How can a binder grip a sheet whose exposed face mixes aromatic and aliphatic side chains with charged ones? It has to cover the greasy groups without stranding the charges away from water or a partner. The site here poses that problem, on a threonine/serine exporter family protein from Veillonella.

The target sequence is: MTSVELEIILKAGKILLSSGAEISRTEDTMNYIARAMNFKDLEAYVSNRGIFATAKKADGTEITRICNVPEVDINLSKIESVNALSRRVTQKNITIEEIESELNQIDTMPDYSFFGD

The starting design, a helical minibinder, is: RAKILAKILAKILDDPEFSKEDMKLIMEVLKDDFSDDEEEIEELVKLIRKLVKKGKKDKLRKAAKELAKKDFKDDKDFLKKFIELLKKQ

Predicted complex (target, then binder):
Amino acid sequence: MTSVELEIILKAGKILLSSGAEISRTEDTMNYIARAMNFKDLEAYVSNRGIFATAKKADGTEITRICNVPEVDINLSKIESVNALSRRVTQKNITIEEIESELNQIDTMPDYSFFGD
Amino acid sequence: RAKILAKILAKILDDPEFSKEDMKLIMEVLKDDFSDDEEEIEELVKLIRKLVKKGKKDKLRKAAKELAKKDFKDDKDFLKKFIELLKKQ
């Protein structure tokens, strides 16, 4: 219900798209995280170039954020890590601070998916 | 998708804090997502760019608010309605 929570949702979407996830899958994961955080009014427009999202804060005012997704660097490990994190958020086993930390760690993750040595 | 995009555009354009860089991103997204409708998207982008250059964000904002109230059959319908609304301003 705060700007920090919306920024978390946007960062998850940005990592997914920049790692090669499909738009519809990215939308599903963002909505999944938002519902786990009790955001009922998230509306997101997800494209290959960027994500536009809006939500209502607890006081009824709206917050709108946009982020740029400039290029894709395929990384299946990042996609799986964001998906795993989304499941932990749903299970309520993680704090907001831990979610932020894990997204930052995922964002720096190298791709070891093949013998790319 | 078009319905959600119209709603979000109305909100972005109503916020005086949104920058020229944000408008550039919006234009790039529109051009990429509607690339199959070349004539319509080129006309829309030209109209938006003209209004922004002239400092007439109020006209763009009003058009987006009206657009958010409409329903769209497909992408081309969205673009045509947006163009029509911008021309009325």

Every structure and outcome below is computed, and none rests on a binding measurement. Each mutant is made from and compared with the baseline, the best design so far. Target residues are identified as such; all others belong to the binder.

What happens with asparagine in place of Ile4, serine in place of Lys11 and threonine in place of Ile12? The mutant underperforms in silico. On helix 1, position 11 trades its salt bridge to target Glu62 for a hydrogen bond, and position 12 leaves the target's Phe52 and Ile66 for its Thr64. Losing both charge pairing and nonpolar cover probably hurts.

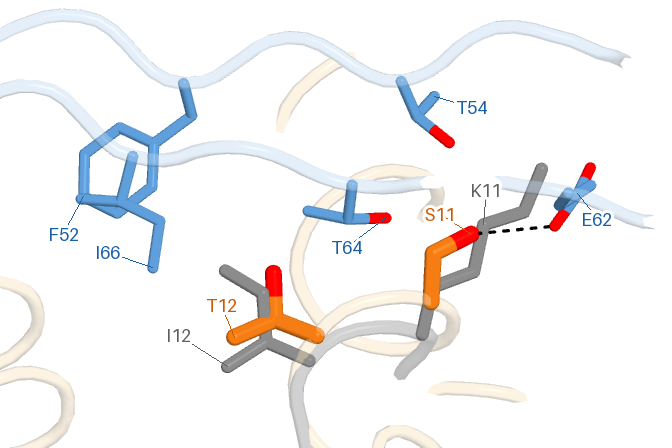
Serine in place of Lys11 and threonine in place of Ile12 (old side chains gray, new orange), with target Phe52, Glu62, Thr64 and Ile66 in blue. The close-ups each come from a single predicted structure, whose polar contacts are dashed; the description keeps to bonds found in a majority of the models.

How about arginine in place of Lys7, leucine in place of Asp22 and phenylalanine in place of Asp32? This set underperforms badly in silico. The old residues meet target Glu43, Ile66 and Arg49, respectively, but the mutant cannot be placed reliably, so the cause stays open.

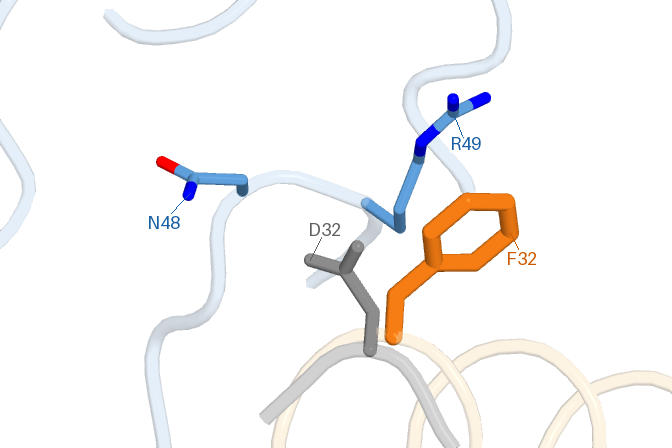
Phenylalanine in place of Asp32, with target Asn48 and Arg49.

What of arginine in place of Lys7, phenylalanine in place of Leu13 and tyrosine in place of Asp32? The mutant outperforms the baseline in silico, and all three edits carry forward. Arg7 keeps the salt bridge to target Glu43, while position 13 still makes no lasting contact. On helix 2, Tyr32 lies against target Arg49 as aspartate did. Its ring may suit the flat guanidinium group, though no edit can be credited alone.

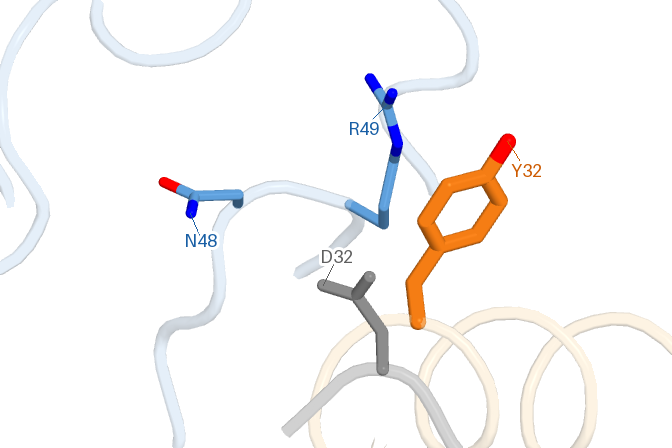
Tyrosine in place of Asp32, beside target Asn48 and Arg49.

What follows from valine in place of Ile4, glutamate in place of Arg7 and asparagine in place of Asp33? In silico, the design underperforms by a wide margin. No trustworthy pose emerges. Glu7 might repel target Glu43, and Asn33 might alter the hydrogen bond to target Tyr45.

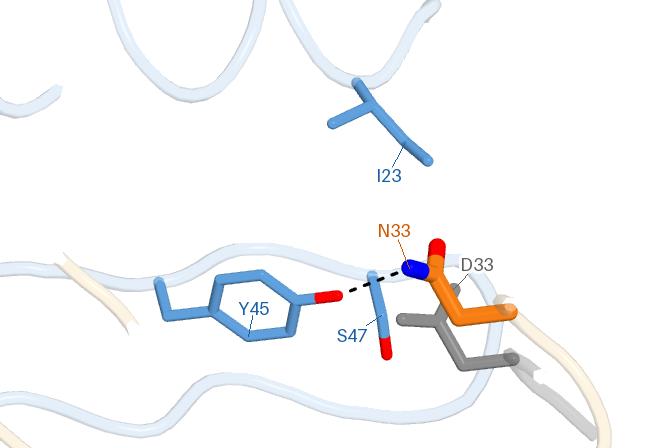
Asparagine in place of Asp33, with target Tyr45 and Ser47.

How does the binder fare with lysine in place of Arg1, phenylalanine in place of Ile26 and tryptophan in place of Leu30? It underperforms severely in silico. In the baseline, Arg1 hydrogen-bonds to target Tyr45, Ile26 covers target Phe52 and Ile66, and Leu30 grazes that same Phe52. Two large rings could crowd helix 2, but the new arrangement is too uncertain to tell.

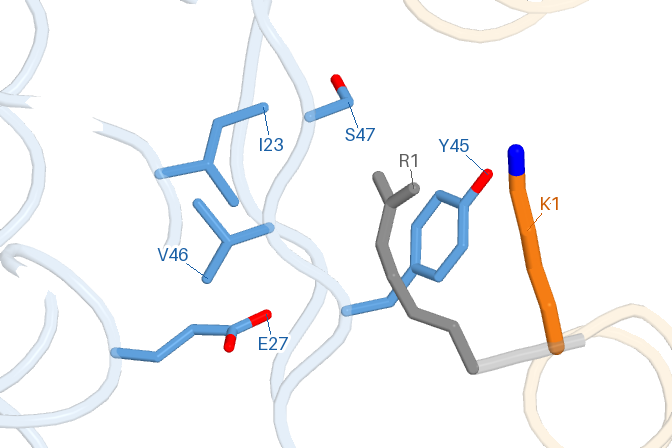
Lysine in place of Arg1, with target Glu27, Tyr45 and Val46.

And aspartate in place of Ile4, tyrosine in place of Leu5 and glutamine in place of Ile8? These greatly underperform in silico, leaving no dependable pose. Leu5 and Ile8 both rest on target Phe52 in the baseline, so adding polarity plausibly spoils a nonpolar face.

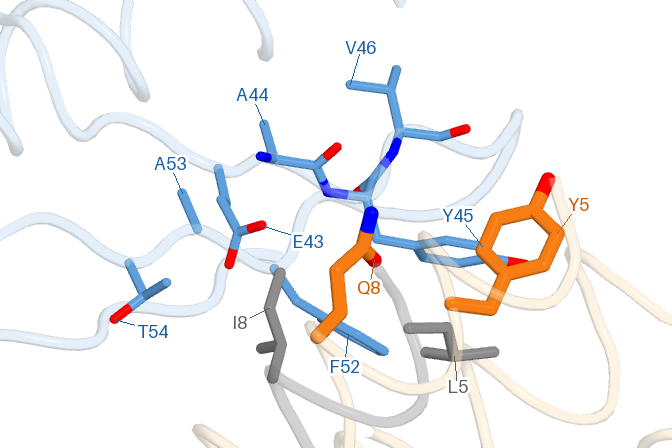
Glutamine in place of Ile8 and tyrosine in place of Leu5, laid onto the earlier pose near target Ala44, Tyr45 and Phe52.

What comes of valine in place of Ile8, isoleucine in place of Met27 and leucine in place of Ile48? This mutant outperforms in silico and becomes the baseline. Val8 keeps target Phe52 and exchanges target Ala44 for target Glu43 and Thr54. Leu9 and Ile12 gain contact with that Phe52, although Phe18 loses its packing. The smaller residue may let helix 1 settle differently; the other two edits have no stable target contact.

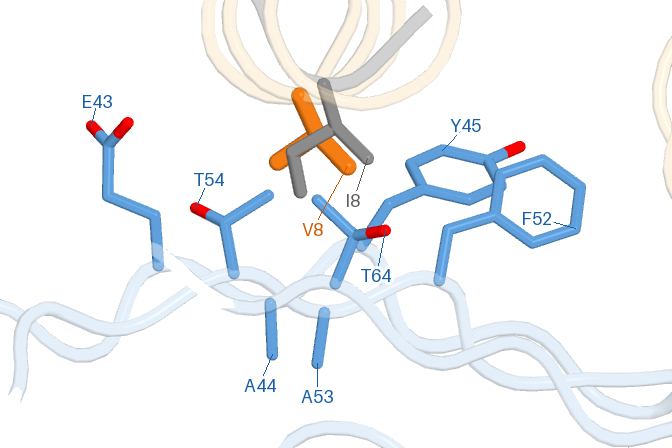
Valine in place of Ile8, among target Glu43, Ala44, Phe52 and Thr54.

What about tyrosine in place of Lys11, phenylalanine in place of Ile26 and glutamine in place of Tyr32? The combination underperforms heavily in silico. Tyr11 still touches target Glu62 but cannot form the salt bridge, Phe26 gives up target Ile66, and Gln32 stays on target Arg49. Leu5 and Leu9 also slip off target Phe52, which may add to the cost.

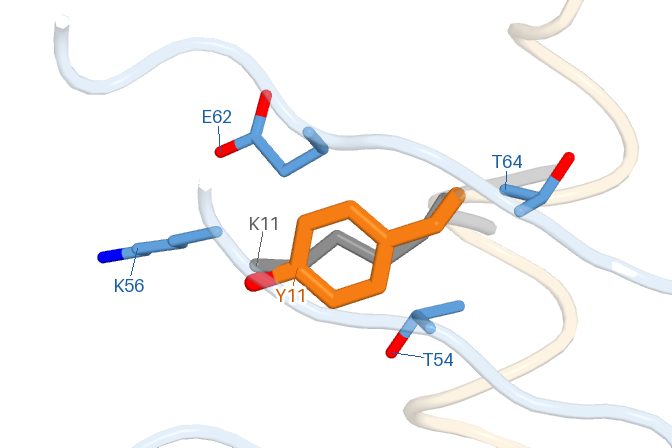
Tyrosine in place of Lys11, near target Thr54 and Glu62.

What is the effect of phenylalanine in place of Leu9, arginine in place of Glu28 and proline in place of Leu30? In silico the mutant underperforms sharply, and its placement is unresolved. Leu9 had rested on target Phe52, and Glu28 had hydrogen-bonded to target Asn68. Proline, which lacks a backbone amide hydrogen, may also disrupt helix 2.

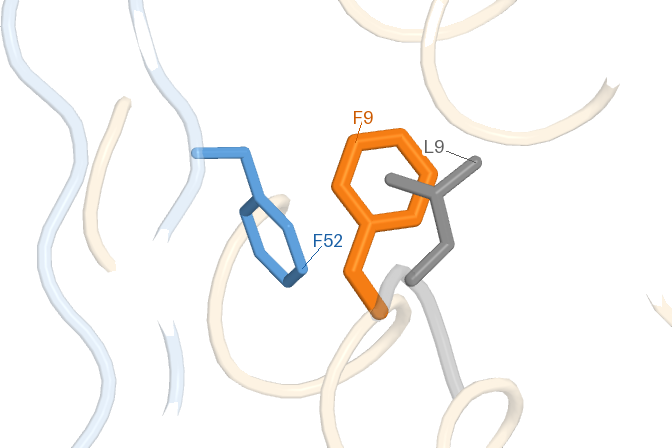
Phenylalanine in place of Leu9, with target Phe52.

How do tyrosine in place of Asp22, leucine in place of Ile26 and valine in place of Asp33 fare? They underperform by a long way in silico. Tyr22 adds hydrogen bonding to target Thr64, and Leu26 keeps the old partners. Val33 meets target Arg49 and Phe52 but forfeits hydrogen bonds to target Tyr45 and Ser47, while Leu9 and Ile12 leave target Phe52. These losses seem to outweigh the gains.

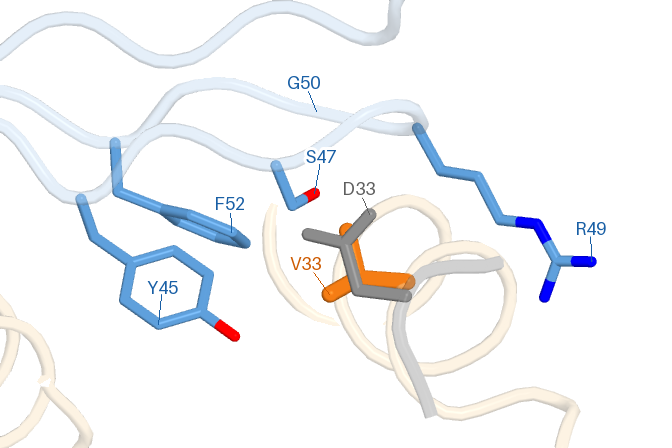
Valine in place of Asp33, with the old binder laid onto the new pose near target Tyr45, Ser47, Arg49 and Phe52.

What results from isoleucine in place of Val8, aspartate in place of Tyr32 and serine in place of Lys53? The design underperforms in silico. Ile8 adds target Ala44 and Tyr45 to its contacts, Asp32 remains on target Arg49, and position 53 stays off the interface. Asp33 loses its hydrogen bond to target Ser47. Since two edits undo earlier ones, Val8, Tyr32 or both probably help.

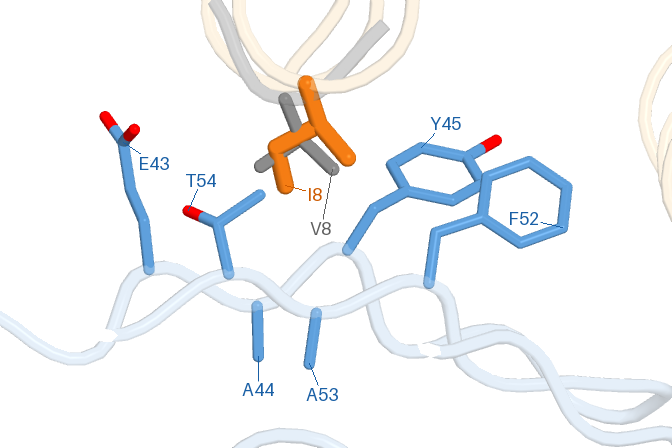
Isoleucine in place of Val8, among target Ala44, Tyr45 and Phe52.

And asparagine in place of Arg1, valine in place of Leu25 and lysine in place of Glu84? In silico these outperform the baseline, and all are kept. Position 1 still only brushes target Tyr45, position 25 still sits on target Ile66 and Asn68, and position 84, on helix 5, has no persistent contact. The contacts do not explain the gain.

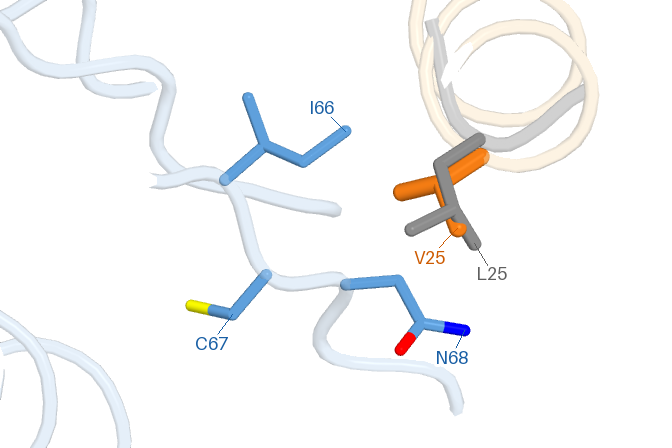
Valine in place of Leu25, beside target Ile66, Cys67 and Asn68.

What happens with isoleucine in place of Leu5, glutamine in place of Glu28 and isoleucine in place of Val29? The mutant underperforms markedly in silico. Positions 28 and 29 keep their partners, but Ile5 retains only target Tyr45 and loses target Phe52. Side-chain shape may matter here as well as hydrophobicity.

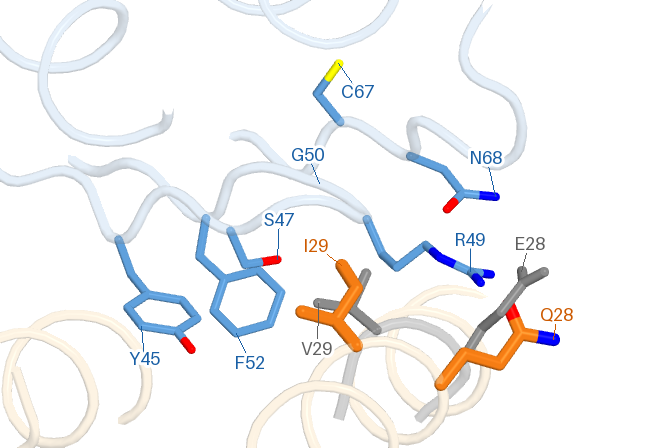
Isoleucine in place of Val29 and glutamine in place of Glu28, near target Arg49, Gly50, Phe52 and Asn68.

How about valine in place of Leu5, threonine in place of Ile12 and valine in place of Asp15? This trio underperforms drastically in silico, with no credible pose. The smaller residues may cover target Phe52 poorly, and a valine side chain cannot replace the hydrogen bond from loop residue Asp15 to target Thr64.

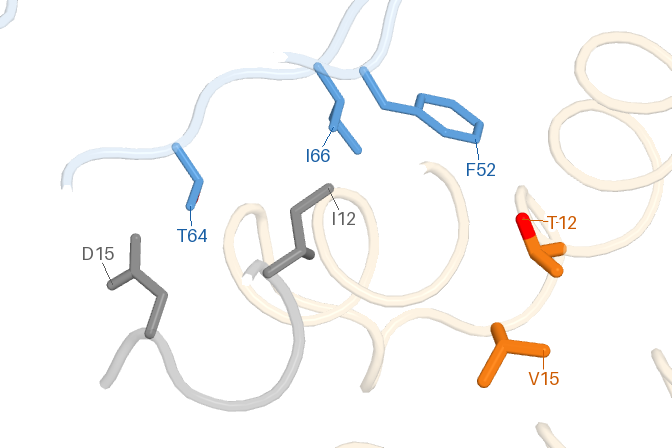
Threonine in place of Ile12 and valine in place of Asp15, laid onto the earlier pose near target Phe52, Thr64 and Ile66.

What of serine in place of Lys11, glutamate in place of Asp15 and asparagine in place of Ile26? In silico, the mutant underperforms badly and cannot be positioned with confidence. Likely costs are Lys11's salt bridges to target Glu43 and Glu62, and Ile26's nonpolar contact with target Phe52 and Ile66.

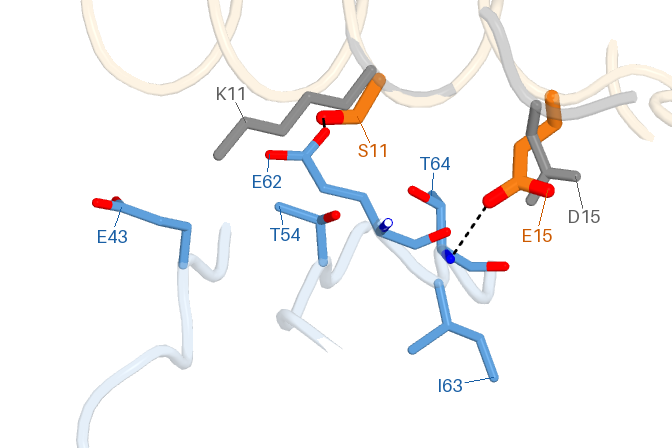
Serine in place of Lys11 and glutamate in place of Asp15, with target Glu43, Glu62 and Thr64.

What follows from threonine in place of Asn1, glutamine in place of Leu5 and methionine in place of Phe34? The design greatly underperforms in silico. Position 1 still grazes target Tyr45, and position 34 no longer does. Polar Gln5 keeps that tyrosine but loses target Phe52, perhaps the more serious change.

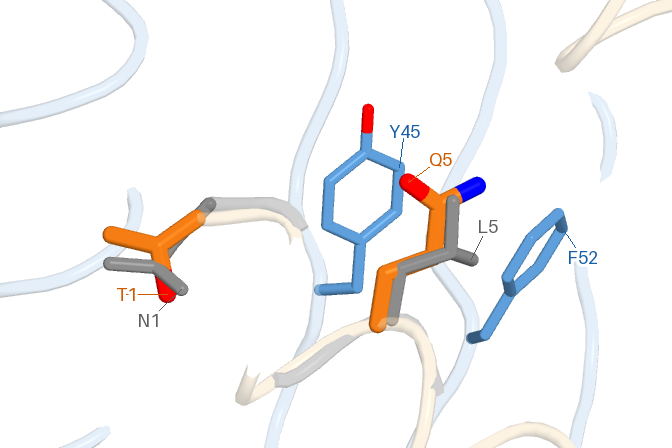
Glutamine in place of Leu5 and threonine in place of Asn1, near target Tyr45 and Phe52.

How does the binder fare with lysine in place of Leu5, glutamate in place of Asp15 and serine in place of Phe34? It underperforms severely in silico. Glu15 engages target Thr64 more fully, reaching its backbone too. That apparently cannot compensate for Lys5 losing target Phe52 and Ser34 losing a light touch on target Tyr45.

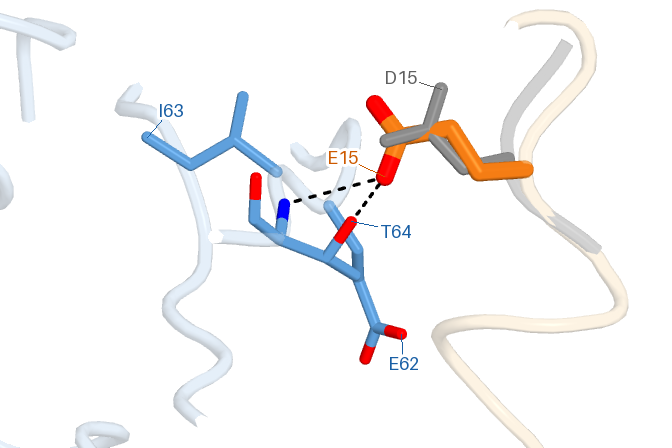
Glutamate in place of Asp15, beside target Glu62, Ile63 and Thr64.

The best design overall carries Asn1, Arg7, Val8, Phe13, Val25, Ile27, Tyr32, Leu48 and Lys84. It far outperforms the start in silico, and its interface is predicted with confidence.

Its sequence is: NAKILARVLAKIFDDPEFSKEDMKVIIEVLKYDFSDDEEEIEELVKLLRKLVKKGKKDKLRKAAKELAKKDFKDDKDFLKKFIKLLKKQ

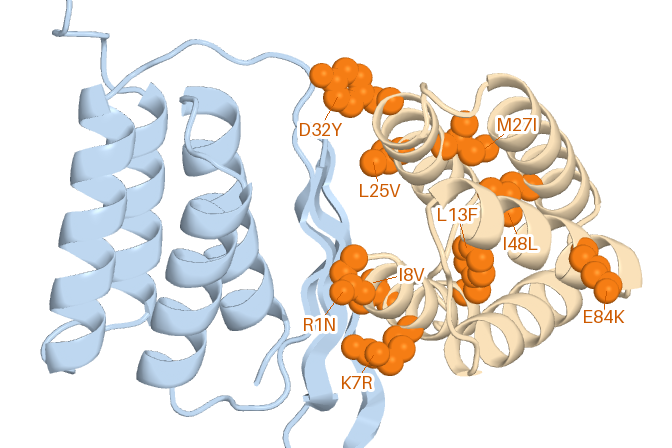
The final complex, with the target pale blue, the binder pale orange and side chains that differ from the start as orange spheres.

The predictions favor two helices laying aliphatic side chains around target Phe52 and nearby target Tyr45 and Ile66: Ile4, Leu5, Val8, Leu9 and Ile12 from the first, and Val25, Ile26 and Val29 from the second. At the rim, they favor positive residues at 7 and 11 facing target Glu43 and Glu62, aspartate at 33 for target Tyr45 and Ser47, a hydrogen-bond acceptor at 15 for target Thr64, and tyrosine at 32 against target Arg49.

Because the edits come in groups, each preference is an inference. Still, the predictions argue against replacing Leu5 or Ile26, even with an isomer, against putting polar groups or large rings in the aliphatic patch, and against removing the charges at 7, 11 and 33.